# Fitting a minibinder to a Myb/SANT-like domain

This site on the Myb/SANT-like domain-containing protein of Kingdonia uniflora poses a mixed chemical problem. Its helices display aromatic rings among asparagines and charged side chains, so a binder must cover greasy surfaces while leaving polar groups with partners or access to water.

Target sequence: MLYIYFVLCKRELDTSKDAGSGLSKASWAKIREEYNAKFNLTREPKYFSNVWFYQKAKCNAWTWLLRRTGNDFNAETRTFHLPPEEWDALIKINENVSTFRKCGLLHEDLMEAIFASRVATEDV

Starting minibinder, 64 residues in three helices and their loops: SLRTYNQLLAAMGATPEELPPELLREYLEVAEEQLRLTGEDFARIFVRMSRQAIAEAKAAGLLN

Backbone model:
């Protein structure tokens, strides 16, 4: 279900003329209709905005971690193998990254394609 | 002290104007829904941080 949500969001972003903007009301209506039909559900518009808000926060936390850790990525776990004291220091600053200690962001490439351009421009 | 509230702002890439303390209860509701739907550790942390930020805002007089 979450994978299809991201696929629909990415499709709508790719077809939008307003690069860098969020999704339009028309795009959200298409996403909702197709998602509900595919899974035989009746999810309300607020469900889609809540998932967007939550998943954006996860992607922001992952991006924050990437900028601070750079070079210790482990391909098997898809996250960073840092010494315990480095993890403790990062988590003290940003508790949201604690979830990534054991494994990285699910659907990383797709989530970064959807959210990362919006996150990266806000750090300057 | 608004330490946890400020940590939430940083995690979301948001300013206090975009996410004022008055919206913290809405964030908690979103986090609790996502925890129920997913069972993810990120949602558990988000619920705990949202609850702690609400307590901080009450103590600071920014929330009832």

All structures and binding effects here come from computation, not measurement. Each step tests one mutation in the template, meaning the best design so far, which changes only when a variant ranks above it. Target residues are always identified as such; all others belong to the binder.

## The aromatic face and its borders

Problem 1. Phe46, in helix 3, rests against target Phe53. Is the p.Phe46Ser variant predicted to be a stronger binder than the template?

Solution. No, far weaker. The model finds no reliable placement for the binder. In this arrangement, a small polar serine probably leaves too much of the aromatic face uncovered.

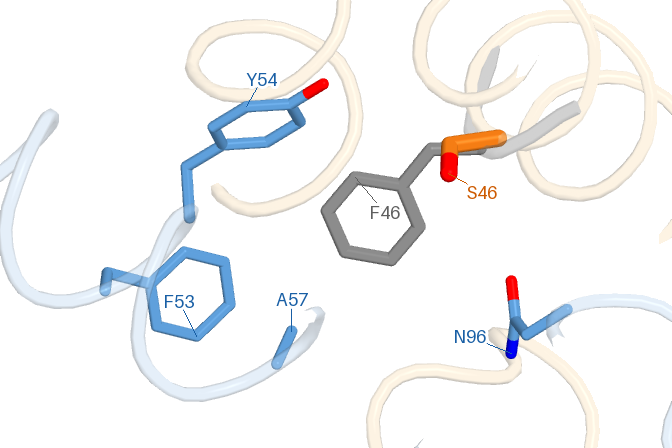
The p.Phe46Ser site, with the old side chain gray, the new one orange, and target Phe53, Tyr54, Ala57 and Asn96 blue. The close-ups each come from a single predicted structure, whose polar contacts are dashed; only those that persist from model to model count as bonds in the text.

Problem 2. Asp41, at the start of helix 3, only grazes target Thr99. In the model, does p.Asp41Thr tighten or loosen the complex?

Solution. It loosens the modelled complex greatly, leaving no dependable pose. So light a contact does not explain this, although aspartate often stabilizes the first turn of a helix and may do so here.

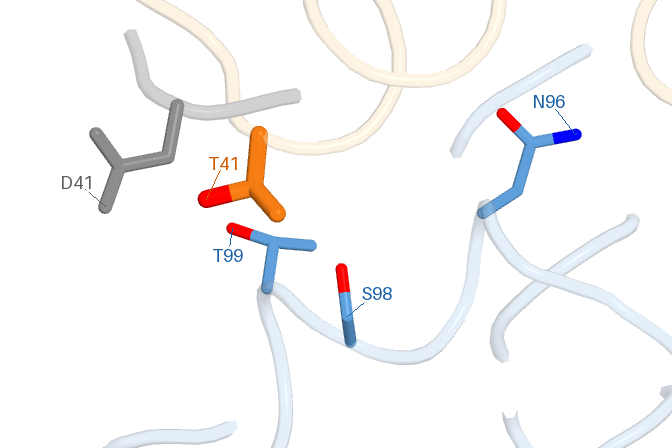
The p.Asp41Thr site beside target Asn96, Ser98 and Thr99.

Problem 3. Glu33, in helix 2, hydrogen-bonds to target Asn50. Rank p.Glu33Ser against the template: which is predicted to bind more strongly?

Solution. The template, by a wide margin. The variant cannot be placed with confidence. Serine lacks both the reach and the charge of glutamate, and either loss could matter.

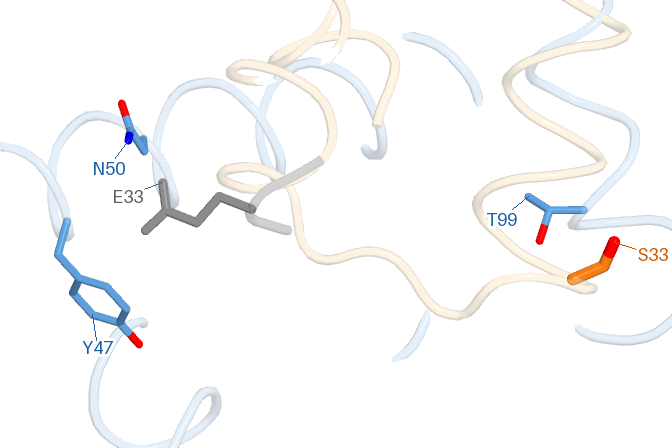
The p.Glu33Ser site with target Tyr47 and Asn50.

Problem 4. Gln34, in helix 2, lies against target Tyr54. Is p.Gln34Thr expected to bind more strongly than the template?

Solution. No, much more weakly. Thr34 makes no lasting target contact, and three other pairings disappear: Ala11 with target Asn96, Val30 with target Phe53, and Glu33 with target Asn50. A short side chain that branches beside the backbone seems poorly shaped to reach the tyrosine.

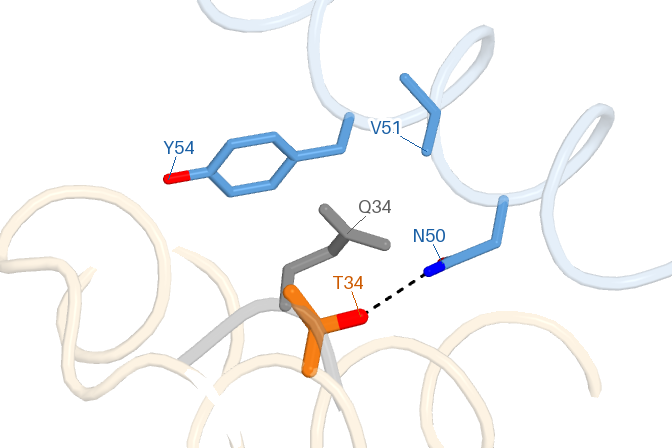
The p.Gln34Thr site with target Asn50, Val51 and Tyr54.

Problem 5. The mutation p.Phe46Ala removes the ring that meets target Phe53, leaving a methyl group. Does it tighten or loosen the modelled complex?

Solution. The predicted complex is far looser, with no settled pose. Alanine is nonpolar and favors helices, so its sharing serine's fate points to lost bulk as the cause in this template.

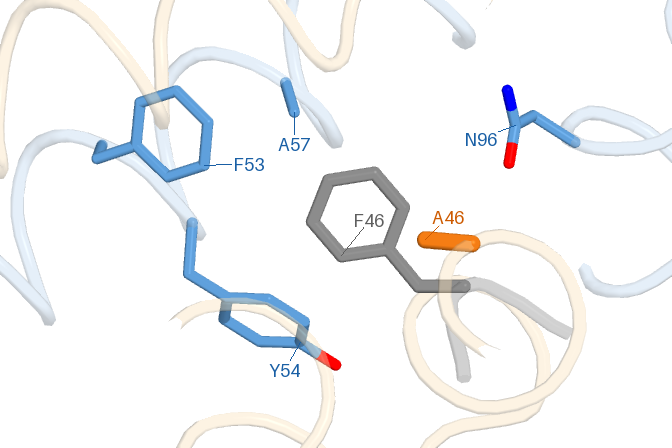
The p.Phe46Ala site with target Phe53, Tyr54 and Ala57.

Problem 6. The mutation p.Glu33Tyr replaces the hydrogen-bond partner of target Asn50 with an aromatic residue. Which ranks higher in predicted binding, variant or template?

Solution. The template does. Tyr33 settles against target Tyr47, while Leu37 loses that same contact and Ala11 parts from target Asn96. The new ring seems to trade one interaction for others, though its reach may explain why it costs less than serine.

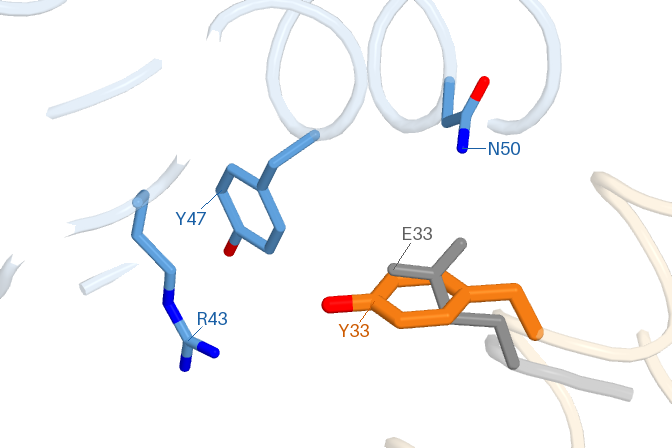
The p.Glu33Tyr site with target Arg43, Tyr47 and Asn50.

Problem 7. Arg3, in helix 1, has no persistent contact with the target. Is p.Arg3Ser a stronger binder in the model?

Solution. No, it is predicted to be far weaker. Ser3 also finds no partner. Ala31 now meets target Tyr54, but Ala11, Glu33 and Leu37 lose their links to target Asn96, Asn50 and Tyr47, respectively. The effect appears indirect, perhaps acting through the arrangement of the binder's helices.

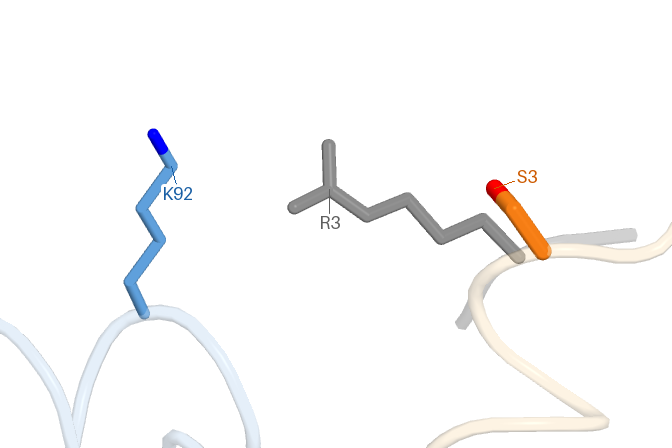
The p.Arg3Ser site with target Lys92.

## Helix 2 and the loop before it

Problem 8. Val30, in helix 2, touches target Asn50 and Phe53. In the model, does p.Val30Thr tighten or loosen the complex?

Solution. It tightens the modelled complex, and Thr30 enters the template. Threonine sits against target Asn50 and Val51. The backbones of Met12 and Gly13 gain hydrogen bonds to target Lys56, and Glu26 reaches target Lys46. A hydroxyl on a valine-sized side chain may suit the neighboring amide and let the binder reseat itself. The three links lost in step 7 vanish here too, so none is indispensable.

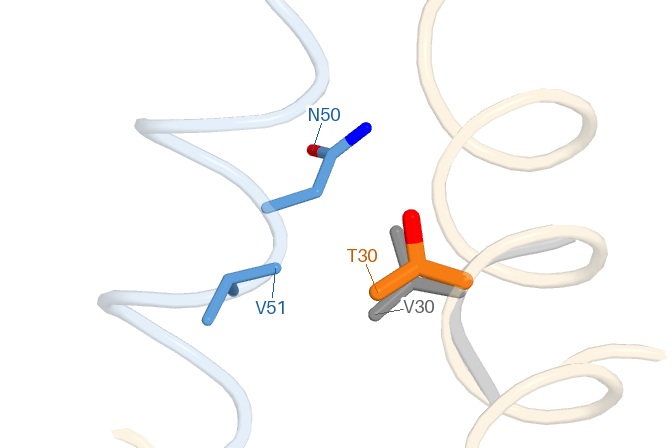
The p.Val30Thr site with target Asn50 and Val51.

Problem 9. Leu19, in the loop before helix 2, has no regular target partner. Rank p.Leu19Phe against the template: which is expected to bind more strongly?

Solution. The template, by far. No trustworthy pose emerges for the variant. Target contacts offer no explanation; the larger ring may disturb the binder's own packing.

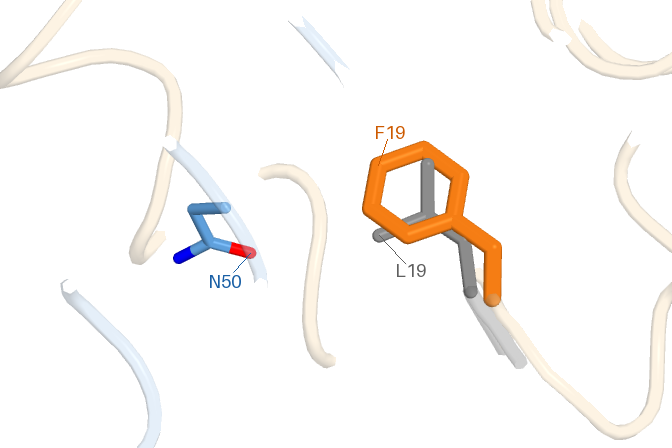
The p.Leu19Phe site with target Asn50.

Problem 10. Glu26, in helix 2, leans on target Lys46. Is p.Glu26Asp predicted to bind more strongly than the template?

Solution. Yes, and Asp26 is carried forward. It keeps the lysine contact and adds a backbone hydrogen bond with target Asn50, while Met12 loses its bond to target Lys56. The shorter acid probably lets helix 2 sit closer while preserving a favorable charge pairing.

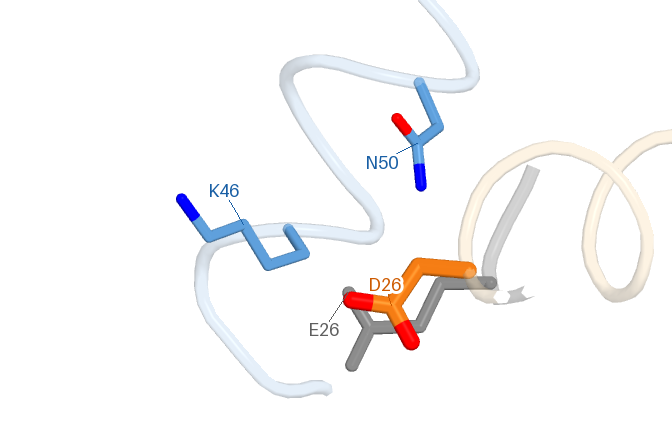
The p.Glu26Asp site with target Lys46 and Asn50.

## Around target Tyr54

Problem 11. Ala43, in helix 3, hydrogen-bonds through its backbone to target Tyr54. Does p.Ala43Met tighten or loosen the computed complex?

Solution. It loosens the computed complex severely, and the binder's position becomes uncertain. A backbone bond requires a close approach, which likely leaves no room for methionine.

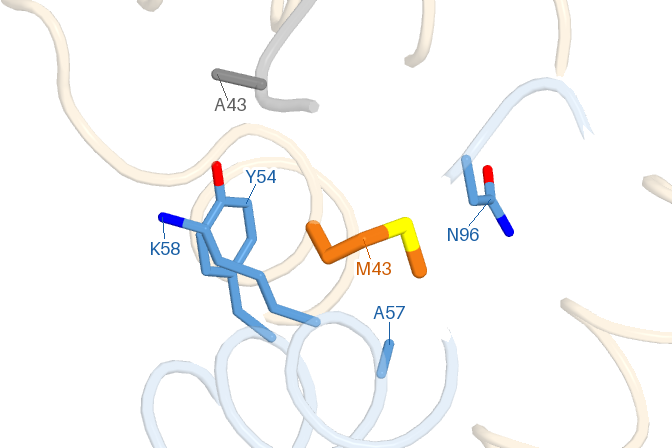
The p.Ala43Met site with target Tyr54, Ala57 and Lys58.

Problem 12. Gln34 still lies against target Tyr54. Between p.Gln34Ile and the template, which has the stronger predicted binding?

Solution. The template is far ahead, and the variant has no convincing pose. Isoleucine and threonine differ in polarity but both branch at the beta carbon, suggesting that shape is their shared difficulty.

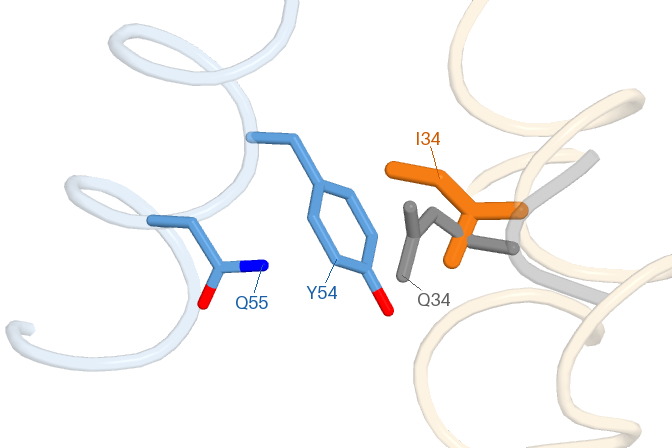
The p.Gln34Ile site with target Tyr54 and Gln55.

Problem 13. In the template carrying Asp26 and Thr30, Phe46 rests on target Ala57. Is p.Phe46Ser predicted to be a stronger binder than this template?

Solution. Yes, stronger, and Ser46 joins the template. Serine contacts target Tyr54, Met12 regains its backbone bond to target Lys56, and Phe42 adds one with target Thr99. The same mutation is very costly in step 1. With the ring no longer on target Phe53, removing it plausibly allows a closer fit, so a mutation's value depends on its background.

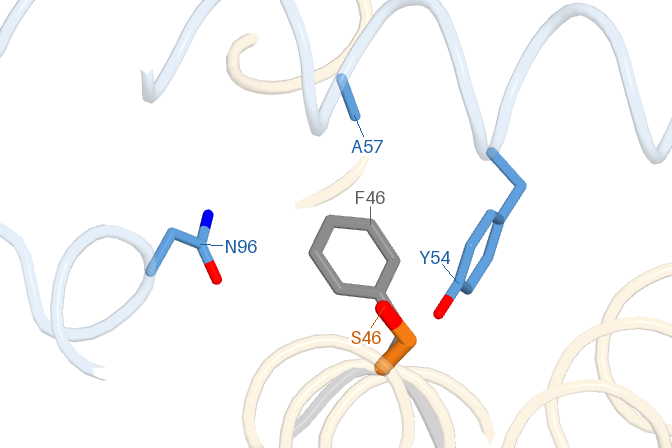
The p.Phe46Ser site with target Tyr54, Ala57 and Asn96.

Problem 14. Ala31, in helix 2, just brushes target Tyr54. In the model, does p.Ala31Val tighten or loosen the complex?

Solution. The prediction is a much looser complex without a clear pose. Valine's extra methyl groups may crowd a narrow space, and it is also less suited to a helix than alanine.

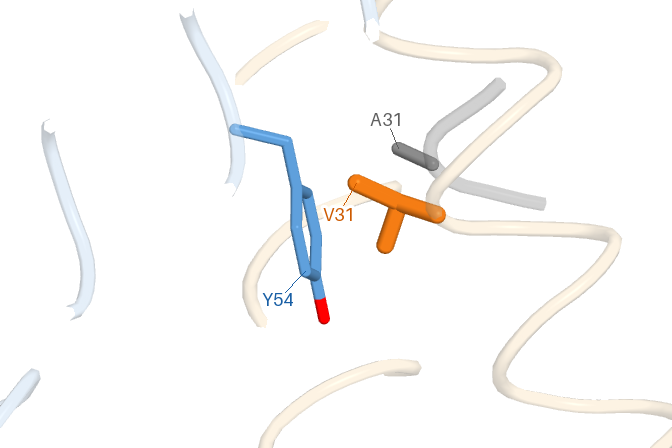
The p.Ala31Val site with target Tyr54.

Problem 15. Tyr27, in helix 2, spans target Asn50, Phe53 and Tyr54. Rank p.Tyr27Phe against the template: which binds more strongly in the model?

Solution. The template is predicted to be much stronger, and the variant cannot be docked reliably. Only a hydroxyl is removed. It may serve a polar role, but the packing contacts do not reveal one.

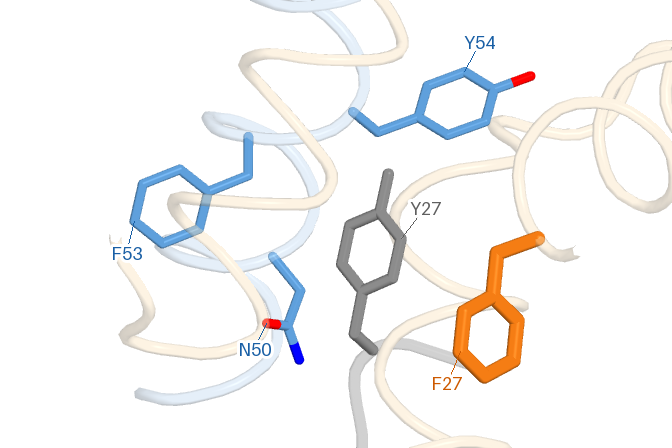
The p.Tyr27Phe site with target Asn50, Phe53 and Tyr54.

## The polar rim and the neighboring tyrosine

Problem 16. Ile45, in helix 3, lies along target Glu95. Is p.Ile45Asn expected to be a stronger binder than the template?

Solution. No, about equivalent, so Ile45 stays. Asn45 hydrogen-bonds to target Ser98 and to the backbone of target Glu95. These bonds probably just repay the lost packing and the cost of taking an amide out of water.

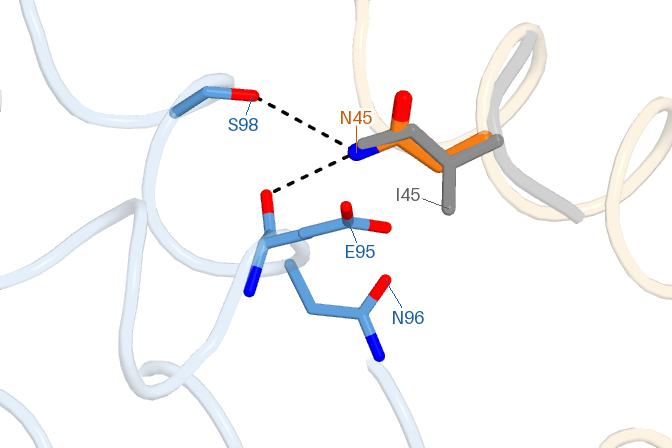
The p.Ile45Asn site with target Glu95, Asn96 and Ser98.

Problem 17. Ser46 touches target Tyr54. Does p.Ser46Ala tighten or loosen the modelled complex?

Solution. Neither; predicted binding is essentially unchanged, and Ser46 stays. Alanine keeps the tyrosine contact, and Ile45 gains one with target Asn96. The serine hydroxyl therefore seems unnecessary.

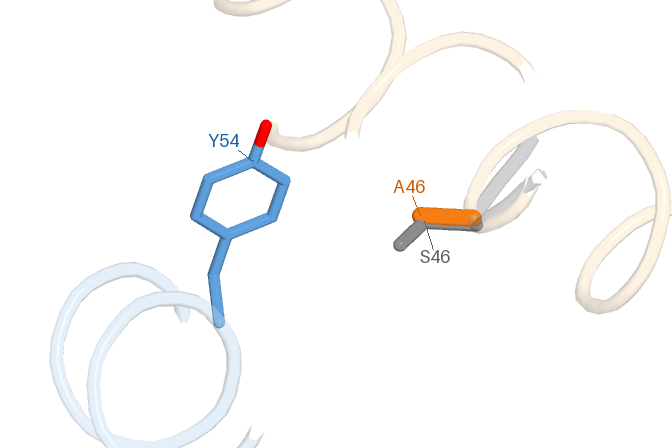
The p.Ser46Ala site with target Tyr54.

Problem 18. The mutation p.Gln34Met replaces the amide beside target Tyr54 with a thioether. Which is predicted to bind more strongly, variant or template?

Solution. Neither; they look equivalent, and Gln34 is retained. Methionine lies against the same ring. Taken with threonine and isoleucine, this suggests that a long, unbranched chain matters more than the amide.

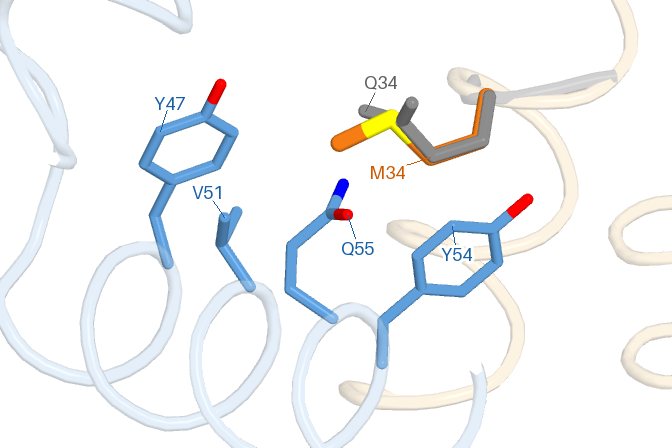
The p.Gln34Met site with target Tyr47, Val51, Tyr54 and Gln55.

Problem 19. The mutation p.Ser46Asn puts a somewhat larger polar group where serine meets target Tyr54. Is the variant a stronger binder in the model?

Solution. No, it is predicted to be about equal, and the template stands. Asn46 maintains the tyrosine contact, although Met12 loses its backbone bond to target Lys56. The position appears to accept several compact side chains.

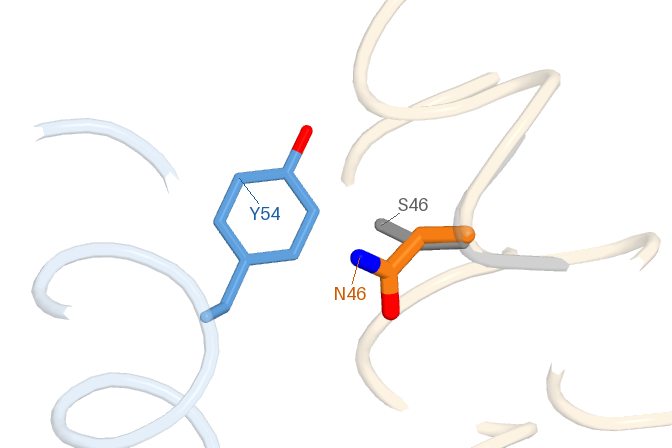
The p.Ser46Asn site with target Tyr54.

## The whole interface

The best design is p.Glu26Asp + p.Val30Thr + p.Phe46Ser. It is predicted to bind far better than the start, with a confidently modelled interface.

Final sequence: SLRTYNQLLAAMGATPEELPPELLRDYLETAEEQLRLTGEDFARISVRMSRQAIAEAKAAGLLN

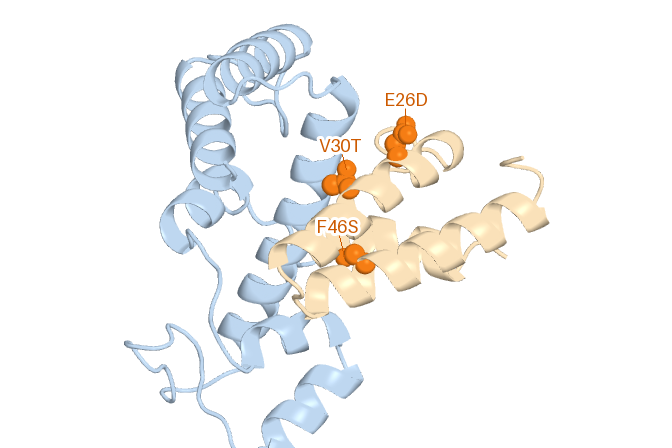
The whole final complex, with the target pale blue, the binder pale orange, and the side chains that differ from the start as orange spheres.

The predictions favor a binder that closely surrounds target Phe53 and Tyr54. Tyr27 touches both rings, while Met12, Ala14, Glu18 and Leu19 gather around the phenylalanine. Gln34, Phe42, Ala43 and Ser46 enclose the target tyrosine, with hydrogen bonds from Glu40 and the Ala43 backbone. Phe42 also bridges to target Asn96 and Thr99, though no step tests its replacement.

Around this center, the modelled charges are complementary. Asp26, Glu33 and Glu40 pair with target Lys46, Arg43 and Lys58, respectively, and Arg48 pairs with target Glu95. The backbone from Ala11 to Gly13 adds hydrogen bonds to target Asn60 and Lys56.

The favored side chains are a short acid at 26, tyrosine at 27, threonine at 30, and a long, unbranched residue at 34. Position 45 accepts either isoleucine's packing or asparagine's hydrogen bonds. Serine, alanine or asparagine suits 46 once Asp26 and Thr30 are present, whereas the starting arrangement prefers phenylalanine to serine or alanine.

The predictions argue against added bulk at 19, 31 and 43, beta branching at 34, and trading Glu33 for serine or tyrosine. They also favor keeping Arg3 and Asp41, which appear to matter much more than their starting contacts suggest.